Mutating a minibinder against a Ppx/GppA phosphatase domain-containing protein

The target is a Ppx/GppA phosphatase domain-containing protein from Gammaproteobacteria.

Target sequence: MPNTETEIRQRYSTIKFSVSAGISITVLHIGMEQTALAAGSGSEPGATLVLEIGSQKTAREYFKHVPPAPHEMENAITAVEDEVIRARAMMKNRSQLFTADASIREIALIAGVPESAEMTLSLDSVERSFERLAAVTLGRPASREGLPTSTTFAATLLILRELMQHLKFQSITLKT

Starting binder sequence: SREELEEILRRYARMADFLDKAFEGLLRFGDLDDEDGRRFMRNFLEELDKFRREFRESLEEYERRNR

Computed backbone of the complex, before any changes:
């Protein structure tokens, strides 16, 4: 397996190739054990960062119940926020946020974004999905909300929401 | 210290925000008059009580350490 920094650099390069020259982009990968960001305007990223949060890592460390309990969600939010804050220096300039993650594409489809080769998931849609997840933690059946029951889905959605919110991205563009 | 107190208040604010988001999810997407809605409300009240207790305990511990 390539390491997380190598993976994000390759994802950045692939996505940057499909975007107009000179546009500043940030590429996100929420991996199982780590989350990575690569930012730049050229063919190679000018900055990369690896955060110690991930879909499996965060779920394993914080979620003891299925669905997670409310206090488990709060503890996970706190931990994710602490890691995400370290990425603020990368976000000094405006950029467009991209991902090639299948898990984030799943979130977009569940949120009702029409399936296509290039999909855009708004922060508002992410927030609405998070509201559904929060209701599930308090007893609403996940099936009635159309949400997967896995704790790794909950962790992925939580990480995505915290990243977009704290780094001030209003949308994320999904590339296949 | 002030930093210690600020962290306690930020945790309170994060939990309160989470409970607000859960309530908004019920209001936006749920049926309020069915068994799922009633179970949600019962669970919400239990979590609110737990939140109150934990917050009070945190403030009392802070006050003991900073006398």
């Amino acid at each position: 397996m390539p390491n997380t920094e190598t993976e994000i650099r390759q994802r950045y390069s692939t996505i940057k190739f499909s975007v107009s020259a000179g546009i500043s982009i940030t590429v996100l990968h929420i991996g199982m054990e780590q989350t990575a960001l690569a930012a730049g305007s050229g063919s190679e990223p000018g900055a990369t960062l690896v955060l110690e949060i991930g879909s499996q890592k965060t779920a394993r460390e914080y979620f003891k119940h299925v669905p997670p309990a409310p206090h488990e969600m709060e503890n996970a939010i706190t931990a994710v926020e602490d890691e995400v804050i370290r990425a603020r220096a990368m976000m000094k300039n405006r950029s467009q946020l991209f991902t090639a993650d299948a898990s984030i594409r799943e979130i977009a489809l569940i949120a009702g974004v029409p399936e296509s080769a290039e999909m855009t998931l708004s922060l508002d849609s992410v927030e609405r999905s998070f509201e559904r997840l929060a209701a599930v933690t308090l007893g609403r059946p996940a099936s009635r909300e159309g949400l997967p029951t896995s704790t790794t889905f909950a962790a992925t959605l939580l990480i995505l929401r915290e990243l977009m919110q704290h780094l001030k991205f209003q949308s994320i563009t999904l590339k296949t | 210290s002030r930093e210690e107190l600020e962290e306690i208040l930020r945790r309170y604010a994060r939990m309160a925000d989470f409970l607000d988001k859960a309530f908004e999810g019920l209001l936006r997407f749920g049926d309020l008059d069915d068994e799922d809605g009633r179970r949600f409300m019962r669970n919400f009240l239990e979590e609110l009580d737990k939140f109150r207790r934990e917050f009070r305990e945190s403030l009392e511990e802070y006050e003991r350490r900073n006398r």

Every structure and binding outcome described here is computed rather than measured.

Round 1 mutates phenylalanine 29 to aspartate, in the binder's first helix. Taken on its own, this mutation is predicted to be binding-neutral. Phe29 rests against the target's Arg132 and makes a backbone hydrogen bond to Arg140. Aspartate keeps that bond, gives up the packing and brings a negative charge near the target's Glu145. The starting design remains the template, the best design so far and the one the next mutation is made on.

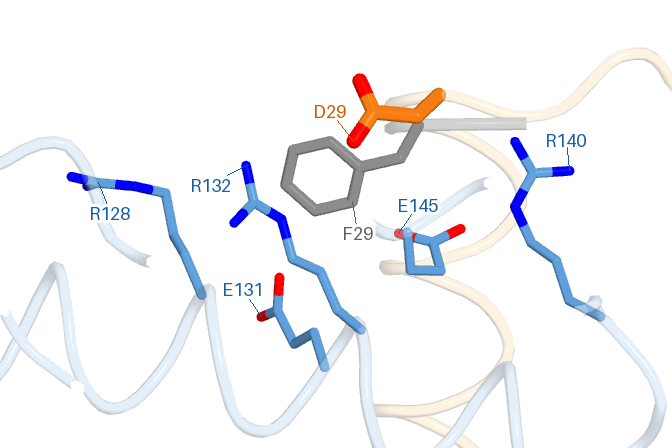
Phenylalanine 29 to aspartate, with the old side chain gray, the new one orange, and target residues including Arg132, Arg140 and Glu145 blue. Here and below, any dashes link polar atoms that lie close in one sampled model; the description keeps to bonds found in a majority of the models.

Round 2 mutates phenylalanine 29 to alanine. This variant is predicted to be a stronger binder than the template, and replaces it. Ala29 only grazes the target's Arg140 and Glu145, while the binder's Asp31 gains a salt bridge to Arg140. One reading is that removing the ring helps, and that aspartate cancels the benefit by repelling Glu145.

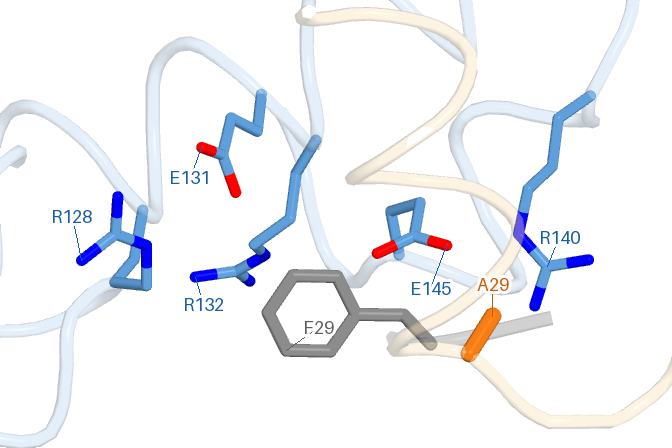
Phenylalanine 29 to alanine, with target Arg132, Arg140 and Glu145.

Round 3 mutates glutamate 63 to alanine, in the second helix. Predicted binding stays put, and so does the template. Neither side chain makes lasting contact with the target, which probably explains the indifference.

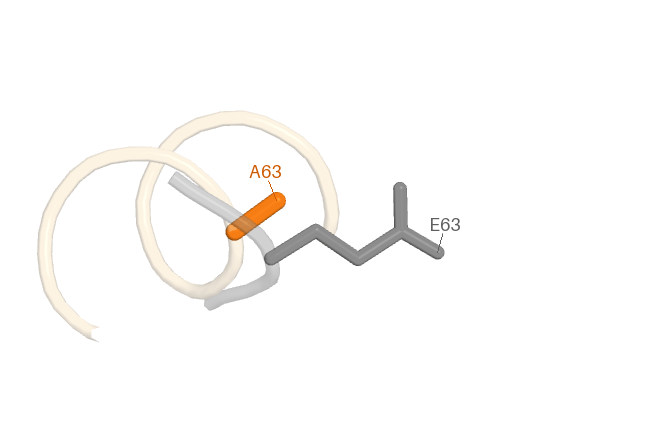
Glutamate 63 to alanine, with no target residue near enough to draw.

Round 4 mutates lysine 21 to serine and leucine 26 to alanine, both in the first helix. If tested, the pair is expected to come out ahead of the template. Lys21 forms a salt bridge with the target's Glu127 and lies against Glu131, but also sits near the positive Arg161. Serine gives up the bridge, escapes that repulsion and settles against the target's Phe130. Position 26 only skims the target's Ala135 and Arg140 before and after, and the binder's Asp31 loses its bridge to Arg140. Both mutations are carried forward, and neither can be credited separately.

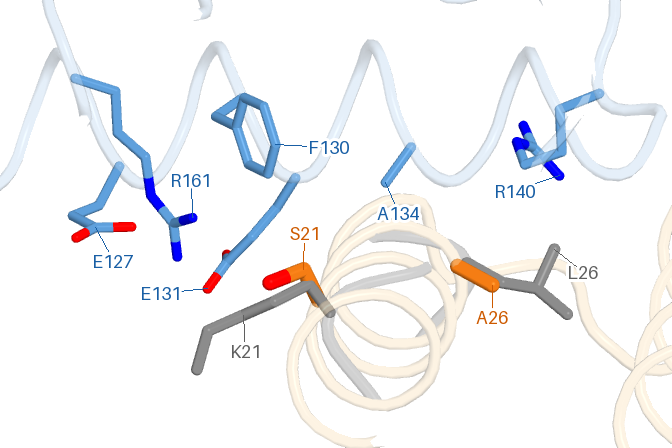
Lysine 21 to serine and leucine 26 to alanine, with target Glu127, Phe130, Glu131, Arg140 and Arg161.

Round 5 mutates phenylalanine 44 to leucine, in the second helix. The resulting sequence is predicted to bind more loosely, and is dropped. Either residue only brushes the target's Leu138, although elsewhere the binder's Arg11 loses a salt bridge to target Glu74. The local contacts do not explain the loss; perhaps the larger ring supports the binder's own shape.

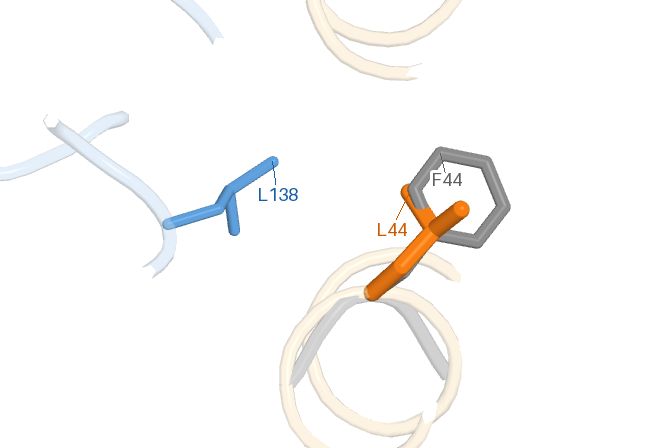
Phenylalanine 44 to leucine, with target Leu138.

Round 6 mutates glutamate 24 to isoleucine, in the first helix. By itself, this appears neutral for predicted binding, so the template stands. Both side chains lie against the target's Glu131, suggesting that this contact does not depend on charge.

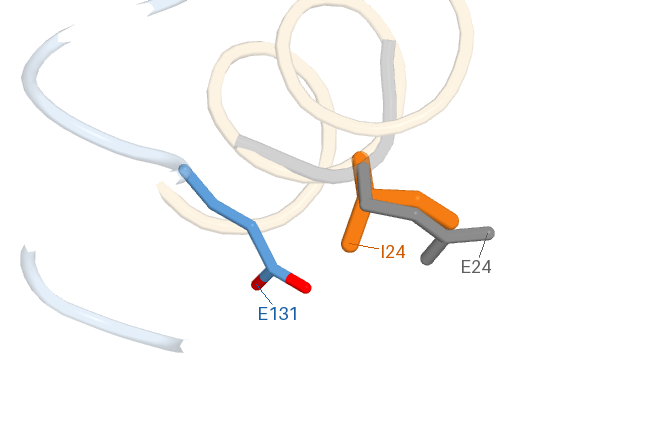
Glutamate 24 to isoleucine, with target Glu131.

Round 7 mutates aspartate 17 to tyrosine and alanine 29 to glutamate, both in the first helix. The variant is predicted to be a far weaker binder than the template, and is discarded. Tyr17 trades a salt bridge with the target's Arg161 for packing against it and hydrogen bonds to it and Glu127. Glu29 presses against the target's Glu145, acid against acid. Lost attraction and added repulsion could both contribute, but this round cannot separate them.

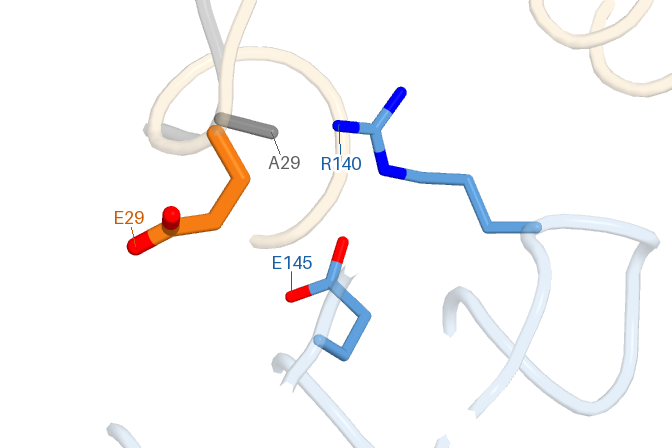
Alanine 29 to glutamate, with target Arg140 and Glu145.

Round 8 mutates arginine 14 to serine, in the first helix. Predicted binding goes up, and Ser14 joins the template. Arg14 hydrogen-bonds to the target's Thr78 and forms a salt bridge with Glu81, whereas serine simply hydrogen-bonds to Glu81. Other contacts shift too. The binder's Phe18 leaves target Phe130 and Thr137 and gains Glu74, the binder's Arg11 loses its bridge to Glu74, and binder Glu7 and Glu47 come near target acids. Much of this looks unfavorable, so the contacts give no clear reason for the gain. A shorter side chain may let the helix seat more comfortably.

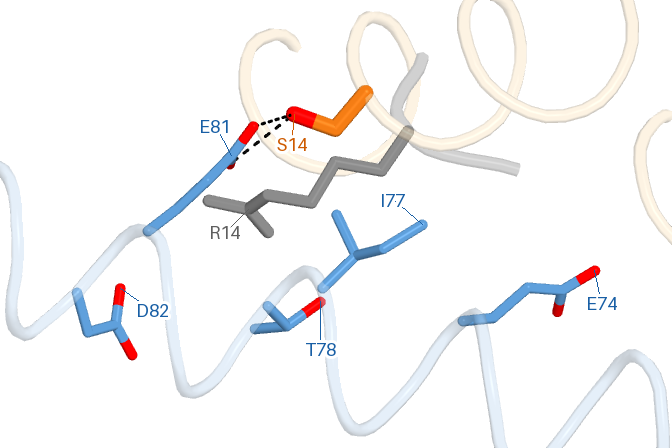
Arginine 14 to serine, with target Glu74, Thr78 and Glu81.

Round 9 mutates phenylalanine 18 to tyrosine and alanine 22 to tryptophan, a turn apart on the first helix. In a test, this pair is expected to fall far behind the template, and it is not kept. Phe18 nestles among the target's Met73, Glu74, Ile77 and Ala134, and Ala22 fits against Ala134 and Leu138. The variant cannot be placed reliably on the target, so its contacts are unknown. This largely nonpolar surface may lack room for the hydroxyl, the bulky indole or both.

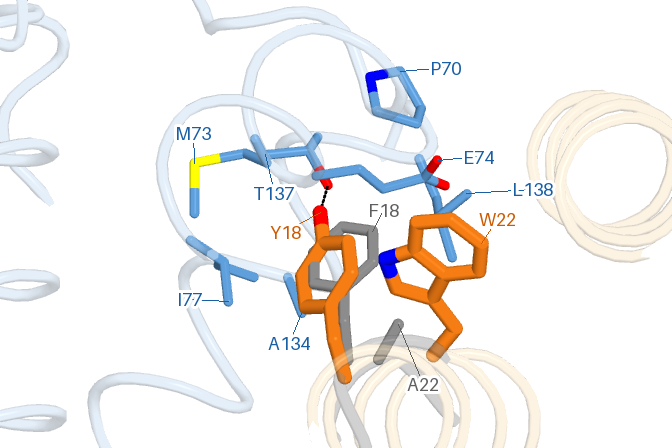
Phenylalanine 18 to tyrosine and alanine 22 to tryptophan, with target Met73, Ile77, Ala134 and Leu138.

Round 10 mutates phenylalanine 18 to arginine. This sequence is predicted to bind far more loosely, so Phe18 stays. Again no trustworthy bound arrangement emerges. Arginine would replace a hydrophobic ring with a charge beside the target's Met73 and Ile77, and the cost of taking that charge out of water is a likely cause.

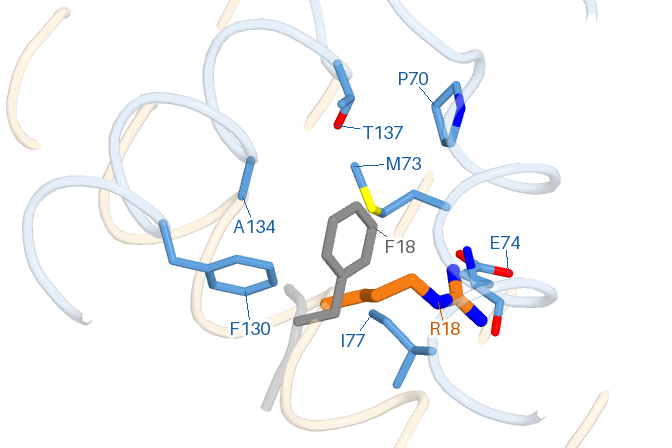
Phenylalanine 18 to arginine, laid onto the earlier design's pose, with target Met73, Glu74, Ile77 and Ala134.

Round 11 combines glutamate 24 to isoleucine with leucine 48 to valine. Taken together, they are predicted to be binding-neutral, and neither is retained. Ile24 again preserves the contact with target Glu131, while position 48, in the second helix, has no persistent contact with the target in either form.

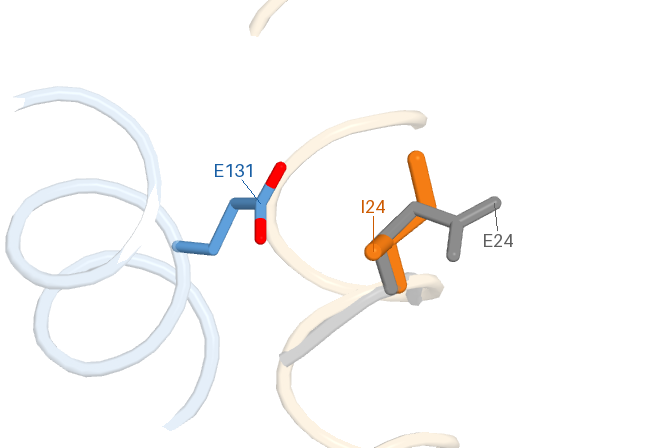
Glutamate 24 to isoleucine, beside target Glu131.

Round 12 mutates aspartate 31 to valine, in the loop between the binder's helices. The valine variant is modelled as a weaker binder than the template, and is set aside. Asp31 forms a salt bridge with the target's Arg144, whereas valine finds no stable partner. The binder's Gly30 gains a backbone hydrogen bond to target Arg140, and its Leu32 meets Arg140 and Arg144, but these apparently do not make up for the lost charge pair.

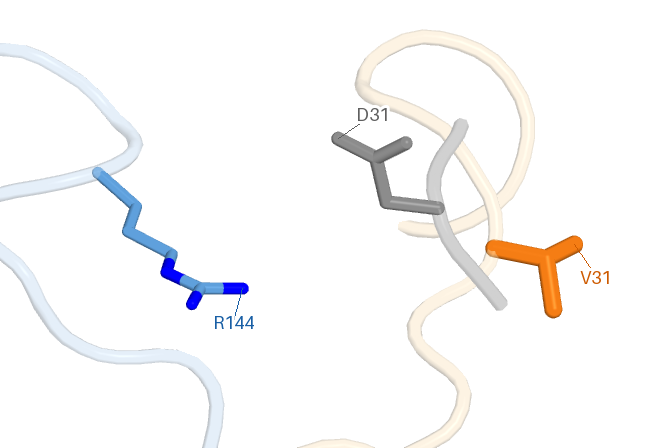
Aspartate 31 to valine, with target Arg144.

Round 13 mutates methionine 15 to isoleucine, in the first helix. Computed binding rises, and Ile15 enters the template. Methionine touches the target's Glu74 and Ile77, and isoleucine keeps only Glu74, so added contact is not the explanation. Isoleucine is less flexible and may lose less freedom on binding.

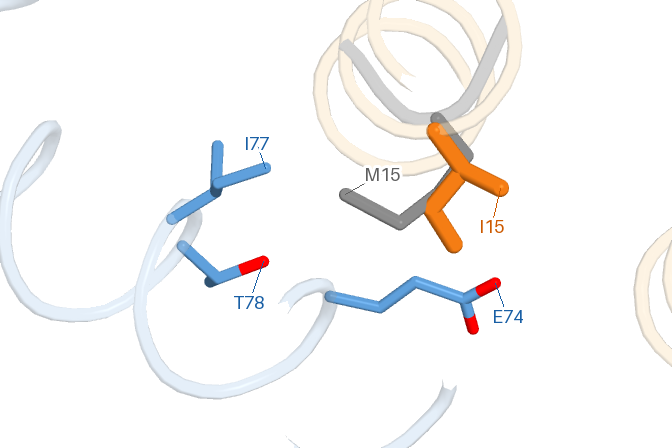
Methionine 15 to isoleucine, with target Glu74, Ile77 and Thr78.

Round 14 mutates phenylalanine 40 to tyrosine, in the second helix. If tested, it is expected to trail the template, which keeps Phe40. Both rings lie against the target's Ala135, Leu138 and Arg140, and tyrosine also reaches Gly139. The binder's Asp31 regains its bridge to Arg140, but its Asn43 stops packing against Leu138. The hydroxyl may disturb the fit around that leucine, or be costly to bury.

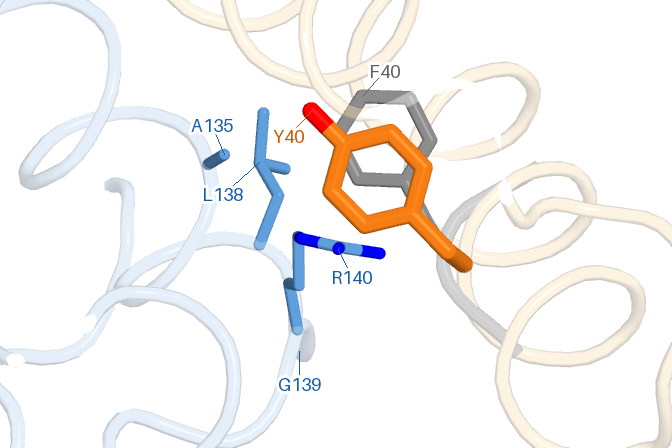
Phenylalanine 40 to tyrosine, with target Ala135, Leu138, Gly139 and Arg140.

Round 15 mutates glutamate 24 to arginine. The sequence is predicted to bind with unchanged tightness, leaving the template as it is. Arginine leans on the target's Glu131 without forming a salt bridge. Negative, nonpolar and positive side chains fare alike here, so a nearby opposite charge does not guarantee a gain.

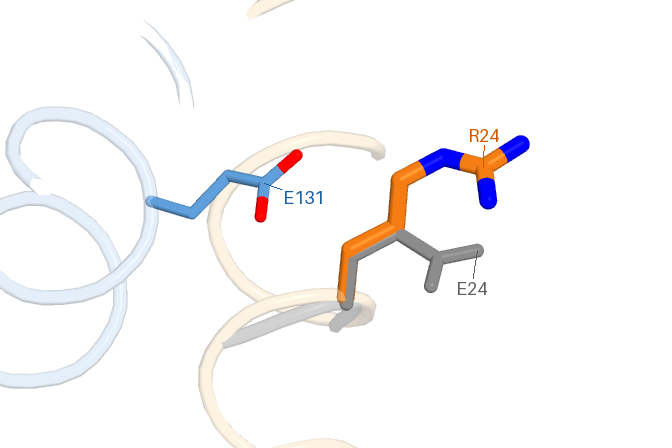
Glutamate 24 to arginine, with target Glu131.

Round 16 mutates asparagine 43 to methionine, in the second helix. On its own, this appears to leave predicted binding unchanged, and it is not adopted. Asn43 touches the target's Leu138 and hydrogen-bonds to its backbone. Methionine loses the bond but covers both Leu138 and Gly139, plausibly an even trade.

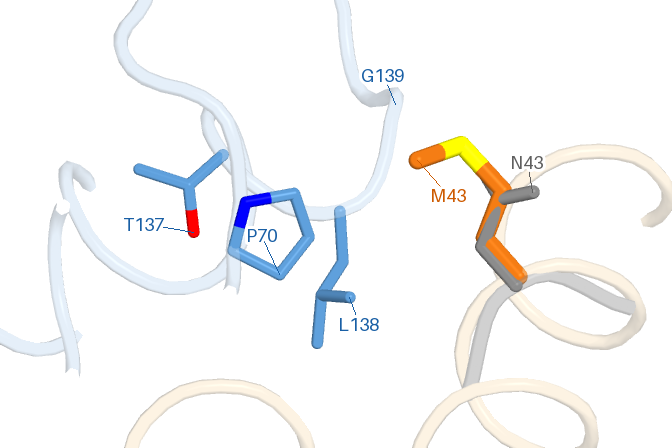
Asparagine 43 to methionine, with target Leu138 and Gly139.

Round 17 mutates aspartate 17 to tyrosine, this time alone. The variant is predicted to be a weaker binder than the template, so Asp17 stays. Tyrosine rests against the target's Arg161 and hydrogen-bonds to Glu127, and the binder's Phe18 regains target Phe130, yet these seem a poor exchange for the salt bridge to Arg161. The loss is smaller than in round 7, suggesting that Glu29 adds its own penalty there, although the templates differ.

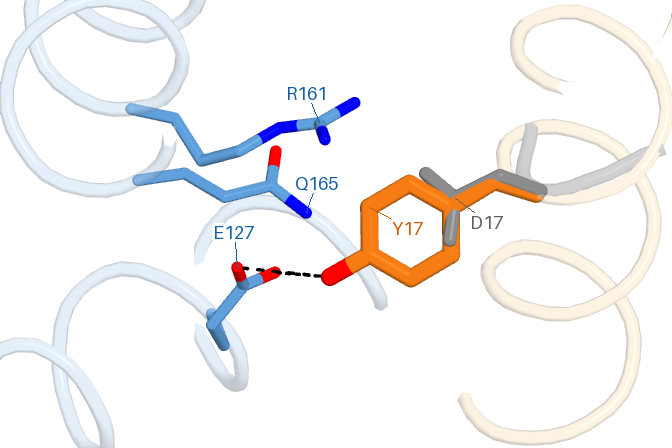
Aspartate 17 to tyrosine, with target Glu127, Arg161 and Gln165.

The best design overall is the template from round 13. It carries arginine 14 to serine, methionine 15 to isoleucine, lysine 21 to serine, leucine 26 to alanine and phenylalanine 29 to alanine. It is predicted to bind far better than the starting design, and its interface is modelled with confidence.

Final binder sequence: SREELEEILRRYASIADFLDSAFEGALRAGDLDDEDGRRFMRNFLEELDKFRREFRESLEEYERRNR

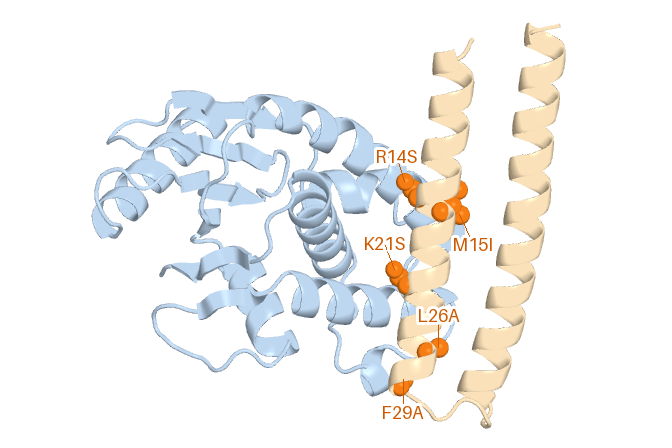
The whole final complex, with the target pale blue, the binder pale orange and the side chains that differ from the start as orange spheres.

Against this target, the predictions favor a closely fitted nonpolar center. The binder's Phe18 sits among target Pro70, Met73, Glu74, Ile77 and Ala134, while its Ala22 and Phe40 both meet target Leu138. Phenylalanine is also preferred to leucine at binder position 44, despite little direct contact. Around this center, the predictions favor binder acids facing target arginines: Asp17 with Arg161, and Asp31 with Arg144. The binder's Asp34 and Asp36 also pair with Arg144, though no round varies them.

Along the binder's first helix, the predictions favor compact residues: serine at 14, isoleucine at 15, alanine at 29, and Ser21 with Ala26 as a pair. Positions 24, 43, 48 and 63 accept the substitutions tried without gain. The predictions argue against arginine at 18, tyrosine at 18 combined with tryptophan at 22, tyrosine at 40, giving up the aspartates at 17 or 31, and probably an acid in place of Ala29, beside the target's Glu145.